Side-chain swaps in a minibinder against a Dyadobacter CN hydrolase domain

A lone tryptophan stands among the strands and loops that form the binding site on the target, a CN hydrolase domain-containing protein from Dyadobacter. All structures and binding outcomes described here came from computation, and none was measured.

The target sequence, possibly one domain of the protein, was: MLVFIPNQPRQVYSKQYLHADEEPYFIPGRKPVLIRWKERTISFAICYEVFVPEHACNVIQNGADIYIASVAKSAKGVVRAYKRLAQIAGDFGITVLMANSVGYQDNFQSAGFSASWSKDGELAGQLGDEADKLLLFNL

The 73-residue starting minibinder was: GPFTVEEVDVKAKKKKKDDDDDVEAAVEAAVEAYDETADEHPNASIVLYQPPPVGKKDGKTVSYSIILLRDNN

Co-folded model of the target and the binder:
């Protein structure tokens, strides 16, 4: 995940929690990345991490107000991710965003439908299945 | 505060280039597309880009996510 902040270097978030089939081949990232910005604390998740309860609990305990997930999900994966991310938003009372891509890659079809949830777990914004779209949020 | 959510088209800015790393081009296109709408969205604080799988790392397609944090003041 690439994160851009005005007048600051590009930031890169690495996975902290691996899927079980990743553990033999990868090491988790060493530190959670939390960004203080506009009186908010922004946390990040990559793919499988959204389903790891310890990840969500850890970022909330560190004061996260906003949870941004970067995923590469098929249409079926989007359905599961929406349910989980809405649950995180509602259960923890935080804003949640999901960034997905659109298109074929490595025998995989990313379906788009990047979206946001308000603190009550309600879907607040949604893109379709078209690439090259922006979703804009005010805080 | 309430979200203001809007969809913005980036496609007009994105051009495929020969032998380039499309990730940097996608970042520039997303920034330019947002900046063209900044007067309509002066308070937009987070910009989420929904990209195609583009860019090459060692000749392979790369999946990525781009999040822009905007300082509107």
């Amino acid at each position: 995940m690439l994160v851009f902040i005005p007048n600051q270097p590009r930031q890169v978030y690495s996975k902290q929690y691996l899927h079980a089939d990743e553990e033999p081949y990868f090491i988790p990232g060493r530190k959670p990345v939390l960004i203080r910005w506009k009186e908010r604390t922004i946390s990040f998740a990559i793919c499988y991490e959204v389903f790891v309860p310890e990840h969500a609990c850890n970022v909330i305990q560190n004061g996260a107000d906003i949870y941004i997930a970067s995923v590469a999900k098929s249409a079926k994966g989007v359905v599961r991710a929406y349910k989980r991310l809405a649950q995180i938003a509602g259960d923890f009372g935080i804003t949640v965003l999901m960034a997905n891509s659109v298109g074929y890659q490595d025998n995989f079809q990313s379906a788009g439908f990047s979206a946001s949830w308000s603190k009550d777990g309600e879907l607040a914004g949604q893109l379709g299945d078209e690439a090259d779209k922006l979703l804009l949020f005010n805080l | 505060g309430p979200f203001t959510v809007e969809e913005v088209d980036v496609k007009a800015k994105k051009k495929k280039k020969d032998d380039d790393d499309d990730v940097e081009a996608a970042v520039e296109a997303a920034v330019e597309a947002y900046d063209e709408t900044a007067d309509e969205h002066p308070n937009a604080s987070i910009v989420l880009y929904q990209p195609p799988p583009v860019g090459k790392k060692d000749g392979k397609t790369v999946s990525y996510s781009i999040i822009l944090l905007r300082d509107n003041n």

In the starting model, the binder's first and second strands paired with the target's C-terminal segment, and its third strand paired with the target's N-terminal strand at L2 and F4. Each step was made on the current lead, the best design up to that point, and compared with it. Swaps always denote binder residues.

The first step, Y49F/P51S, was predicted to boost binding. On the second strand, F49 still lay against target D132 and L134 but lacked the tyrosine's hydrogen bond to D132. In the adjoining loop, S51 kept the backbone bond to target V102 and gave up proline's contact with S101. Elsewhere, binder D71 gained a salt bridge to target K38. Neither swap could be credited alone, and both were carried forward.

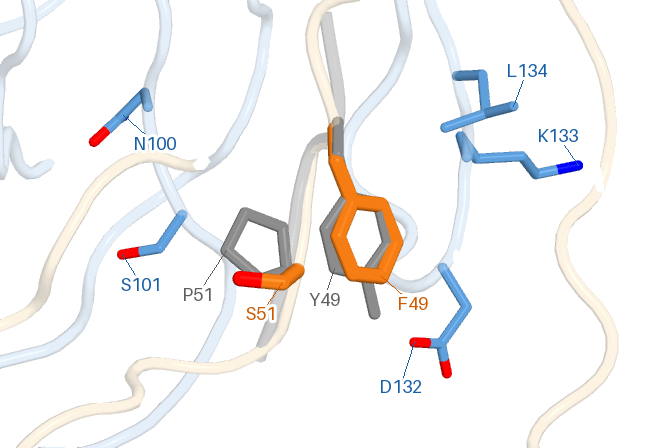
Y49F/P51S beside target S101, D132 and L134, with old side chains in gray, new ones in orange and target residues in blue. Here and below, any dashes link polar atoms that lie close in one sampled model; only those that persist from model to model count as bonds in the text.

I46K/L48A came out far behind in the prediction. On the second strand, I46 had rested against target I66, I68, L97 and F137, whereas lysine lost I68 and L97 and met W37, I42 and L139. A48 retained target L97 but no longer reached the side chains of A99 and L135. Backbone pairing survived, so the likely costs were a charge in nonpolar surroundings and an underfilled patch.

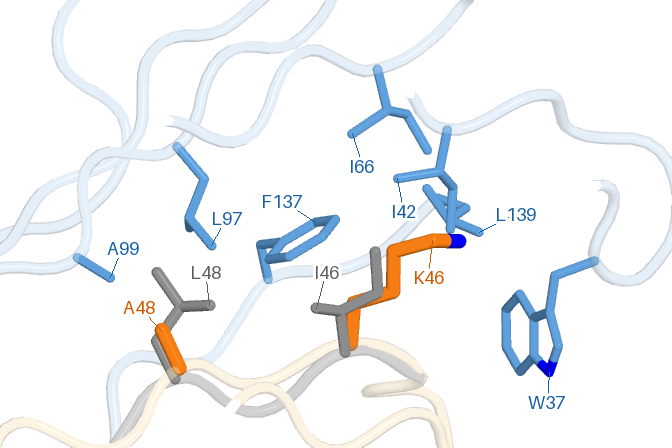
I46K/L48A among target W37, I66, L97, A99 and F137.

With Q50M/D71L, the design was expected to be a much weaker binder. Q50, at the end of the second strand, had hydrogen-bonded to the target backbone at F113, S114, G128 and E130, and to the S114 side chain. Methionine occupied the same pocket but, lacking an amide, made none of these bonds. In the binder's tail, L71 traded the salt bridge with target K38 for contact with W37. Either polar loss could have contributed.

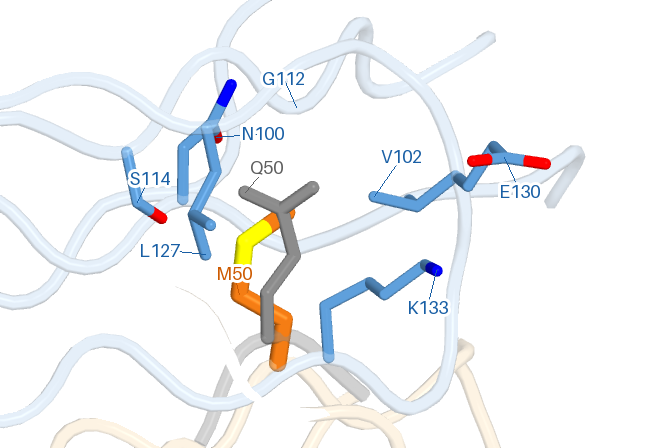
Q50M with target G112, S114, L127 and E130.

V47R/L48F underperformed heavily in silico. On the second strand, R47 kept valine's contact with target L136 but lost L134. F48 pressed only against target A99, where leucine had also touched L97 and L135. Both larger side chains thus engaged less of the target, suggesting that shape mattered more here than bulk.

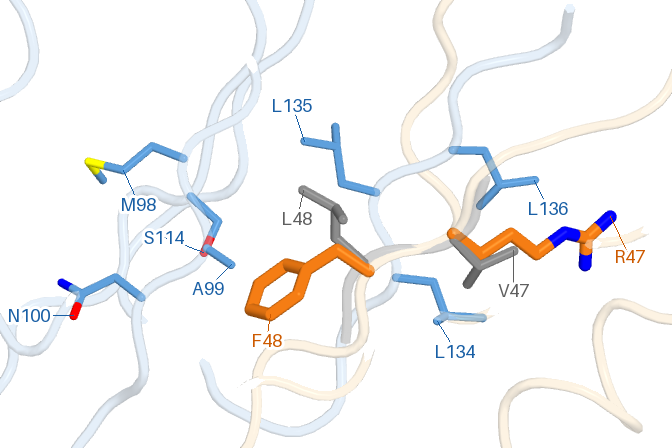
V47R/L48F near target A99, L134, L135 and L136.

The next step, Y64P/N72Y, was predicted to diminish binding sharply. Loop residue Y64 had leaned on target L2, which proline scarcely reached, and binder position 72 only grazed target K38 before and after. Proline may also have constrained the backbone leading into the third strand, although the contacts alone did not explain so large a drop.

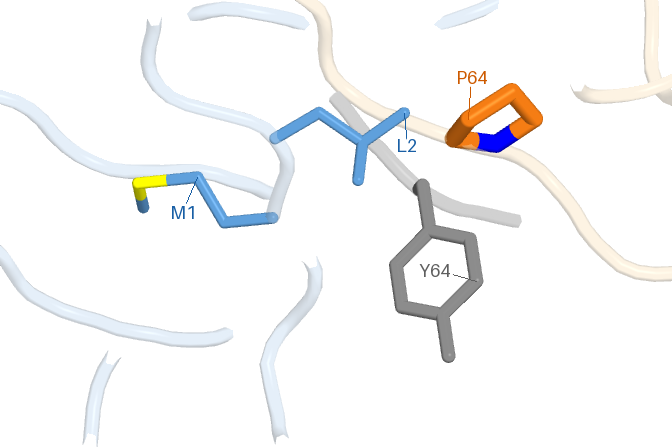
Y64P next to target M1 and L2.

Q50E/D71Q fell far behind the current lead in the prediction. E50 held hydrogen bonds to target S114 and D132 but lost the rest of glutamine's network, while Q71 could not replace the salt bridge to target K38. A charged glutamate side chain cannot donate hydrogen bonds, and neither can methionine, so the pocket probably required a donor. Both swaps of Q50 coincided with the removal of D71, however, leaving their share uncertain.

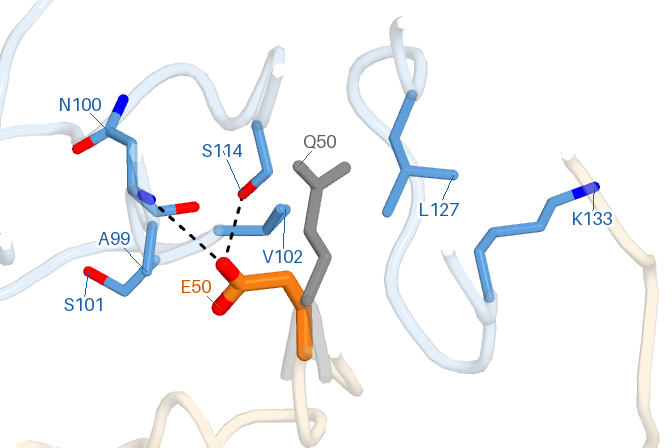
Q50E with target V102, S114, L127 and K133.

P52L/S65Y was expected to give a weaker binder. In its loop, L52 touched target A131 just as proline had. S65, preceding the third strand, had formed a hydrogen bond to target S70 and a backbone bond to L2. Tyrosine lost both, and its new contacts with target V71, A99 and N100 apparently did not compensate. The salt bridge from binder D71 also disappeared.

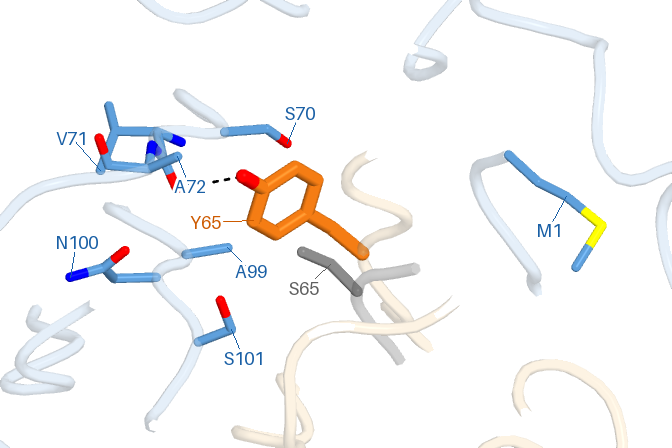
S65Y alongside target S70, V71, A99 and N100.

The pair V47L/S65V underperformed in silico. L47 met the same target leucines, L134 and L136, as valine had. V65 preserved the backbone bond to target L2 and added contact with M1 and A99, but had no hydroxyl to offer S70. Both replacements of binder S65 lost that hydrogen bond, which suggested that a small polar residue suited the position.

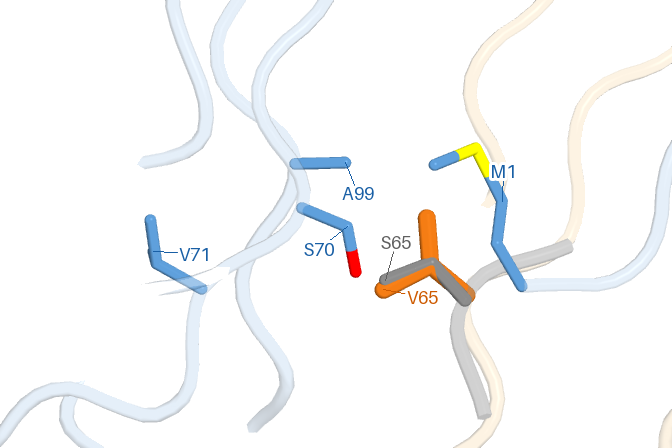
S65V beside target M1, S70, V71 and A99.

A33V/S63V was predicted to diminish binding. On the binder's helix, alanine and valine alike sat against target L134. In the loop, S63 had hydrogen-bonded to target S101, whereas valine merely brushed S101 and Q105. A polar contact had been given up for little packing, a plausible source of the decline.

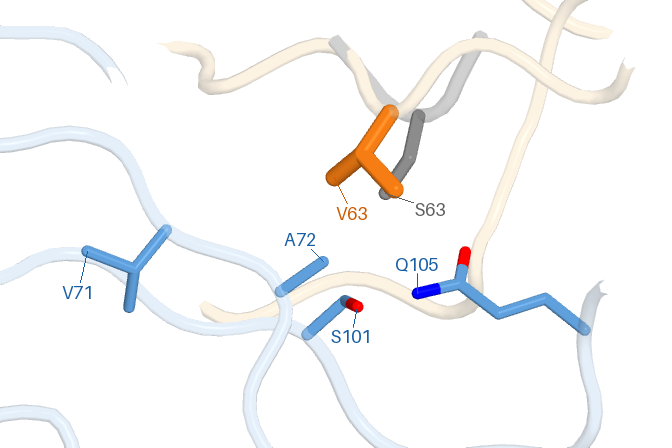
S63V near target S101 and Q105.

For D9I/L48R, the prediction was a far weaker binder. I9, on the first strand, lost aspartate's salt bridge to target K133. R48 found a hydrogen bond to the backbone of target N100 but left L97 and brought charge into a hydrophobic patch. The binder shifted, and its S65 and I67 lost their backbone bonds to target L2. Alanine, phenylalanine and arginine all seemed to fit less well than leucine, though none was tested alone.

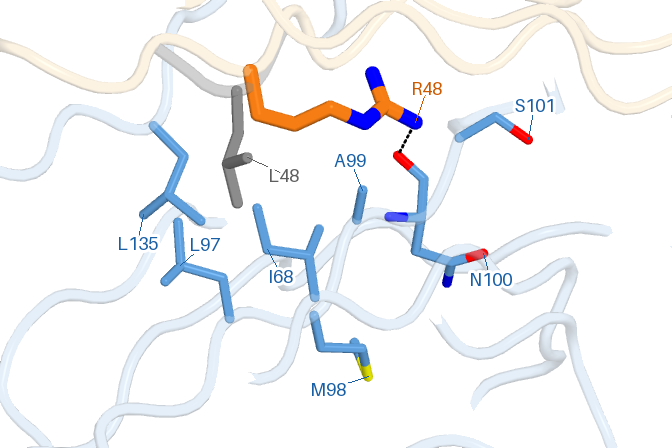
L48R among target L97, A99, N100 and L135.

P53Y/I67L came out behind in the prediction. Loop residue P53 had nestled against target S101, V102, G103 and Q105, while tyrosine found no lasting contact. On the third strand, L67 kept isoleucine's contacts and added target V3 and F44. The vacated loop surface seemed the likelier cause, although binder I46 also lost some packing.

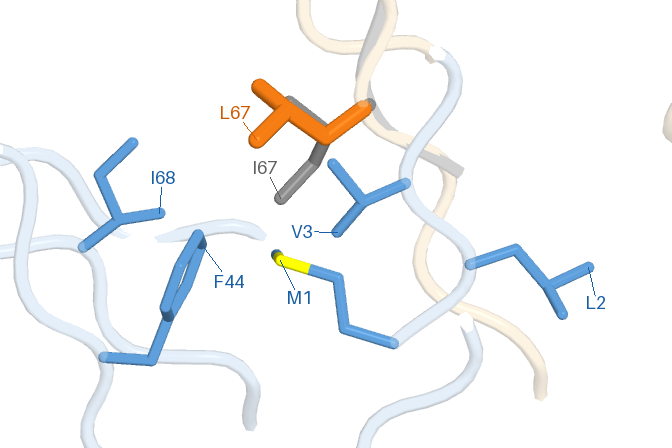
I67L with target M1, V3, F44 and I68.

The design carrying S51A/R70H underperformed the current lead in silico. A51 retained serine's backbone bond to target V102, and H70, on the third strand, made a backbone bond to target K38, which arginine had hardly touched. These local contacts did not explain the outcome, though binder I46 drew away from target I66 and L97, and binder L48 lost its packing against target L135.

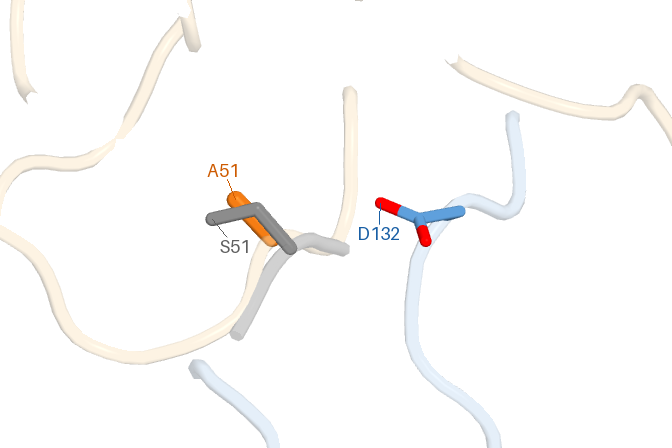
S51A shown with target D132.

V8A/A44S came out ahead in the prediction. On the first strand, A8 kept its backbone bond and packing with target L134 but no longer reached L136. Just before the second strand, A44 had contacted target L136 and N138; serine instead settled against W37, K38 and L139 and paired with the L139 backbone. This closer engagement of the target's C-terminus may have supplied the gain, but the swaps were not separated. Both passed into the current lead.

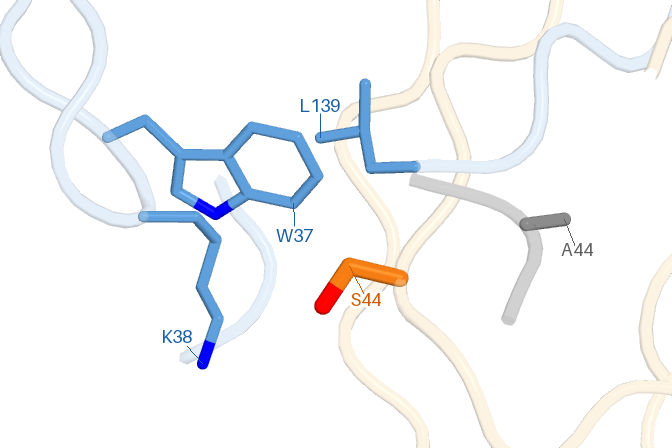
A44S beside target W37, K38 and L139, with the old binder laid onto the new pose.

F3L/E6L was expected to make a weaker binder. Near the binder's N-terminus, L3 kept target F137 and L139 but lost phenylalanine's contact with R40. On the first strand, L6 kept only the backbone bond to target L136, forfeiting glutamate's packing there and its hydrogen bond to N138. The salt bridge from binder E7 to target K133 also went, so several small losses may have added up.

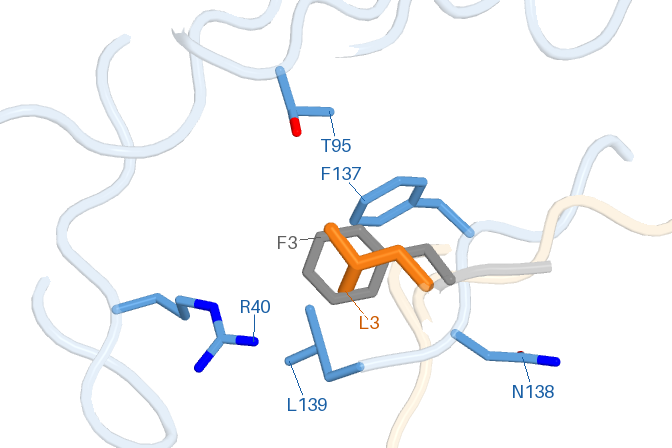
F3L near target R40, F137 and L139.

I66A/L68Y was predicted to diminish binding greatly. On the third strand, A66 touched target F4, where isoleucine had only skimmed L2, and Y68 added target P6 to leucine's contact with F4. These gains offered no explanation, although farther away binder V10, A33 and I46 each lost some packing.

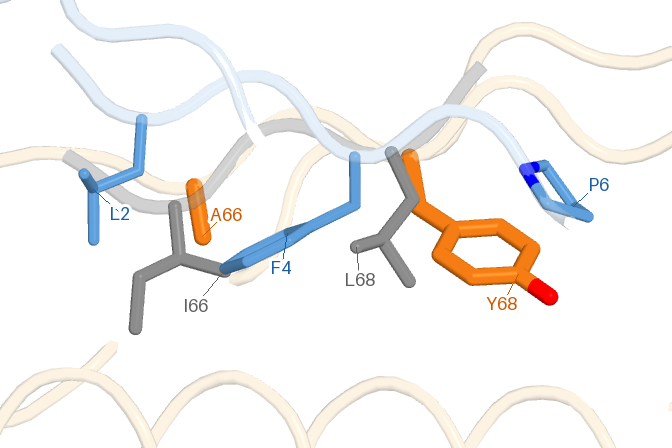
I66A/L68Y against target L2, F4 and P6.

P52R/I66A underperformed by a wide margin in silico. R52 kept proline's contact with target A131 and added a salt bridge to D132, while A66, like the isoleucine before it, made little contact with the target. Both steps containing I66A fared much worse, so this isoleucine may have supported the binder's own fold, an inference the interface contacts could not confirm.

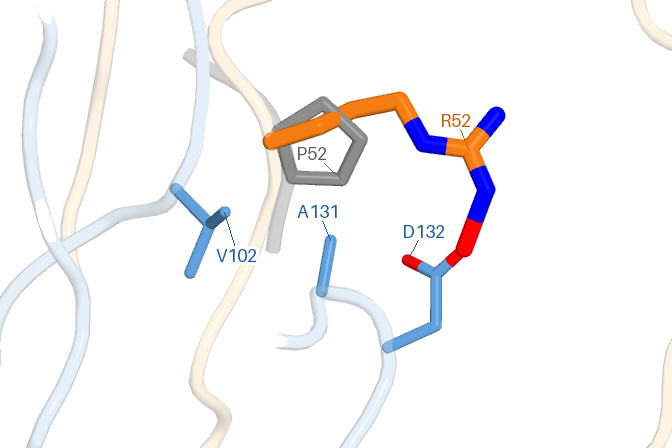
P52R with target V102, A131 and D132.

The best design overall carried V8A/A44S/Y49F/P51S. It was expected to be a much stronger binder than the starting design, and its interface was modelled with confidence.

Its sequence was: GPFTVEEADVKAKKKKKDDDDDVEAAVEAAVEAYDETADEHPNSSIVLFQSPPVGKKDGKTVSYSIILLRDNN

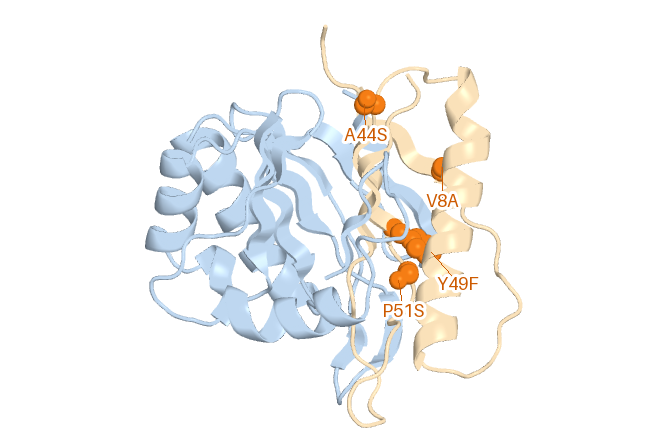
The final complex, with the target in pale blue, the binder in pale orange and the V8A/A44S/Y49F/P51S side chains as orange spheres.

Taken together, the predictions favored a binder that paired its strands with both terminal segments of the target and covered the neighbouring hydrophobic surface with branched aliphatic side chains. Because swaps came in pairs, preferences at single positions remained inferences. Binder I46 and L48 appeared to suit the patch formed by target I66, I68, L97, A99, L135 and F137, with binder V47 and F49 lying on target L134, and binder I67 and L69 extending the nonpolar contact. Polar positions seemed to need specific groups: the amide of binder Q50 in the pocket around target S114, serines at binder 63 and 65 for target S101 and S70, and acids at binder 9 and 71 for target K133 and K38.

Around that core, the predictions favored A8 together with S44, and F49 together with S51, while retaining binder F3, E6, P52, P53, Y64 and I66. They disfavored designs that put charge at binder positions 46 to 48, changed the size or shape of L48, removed the hydrogen-bond donor at 50, placed hydrophobic or bulky residues at 63 or 65, or trimmed position 66 to alanine, even when new contacts appeared in exchange.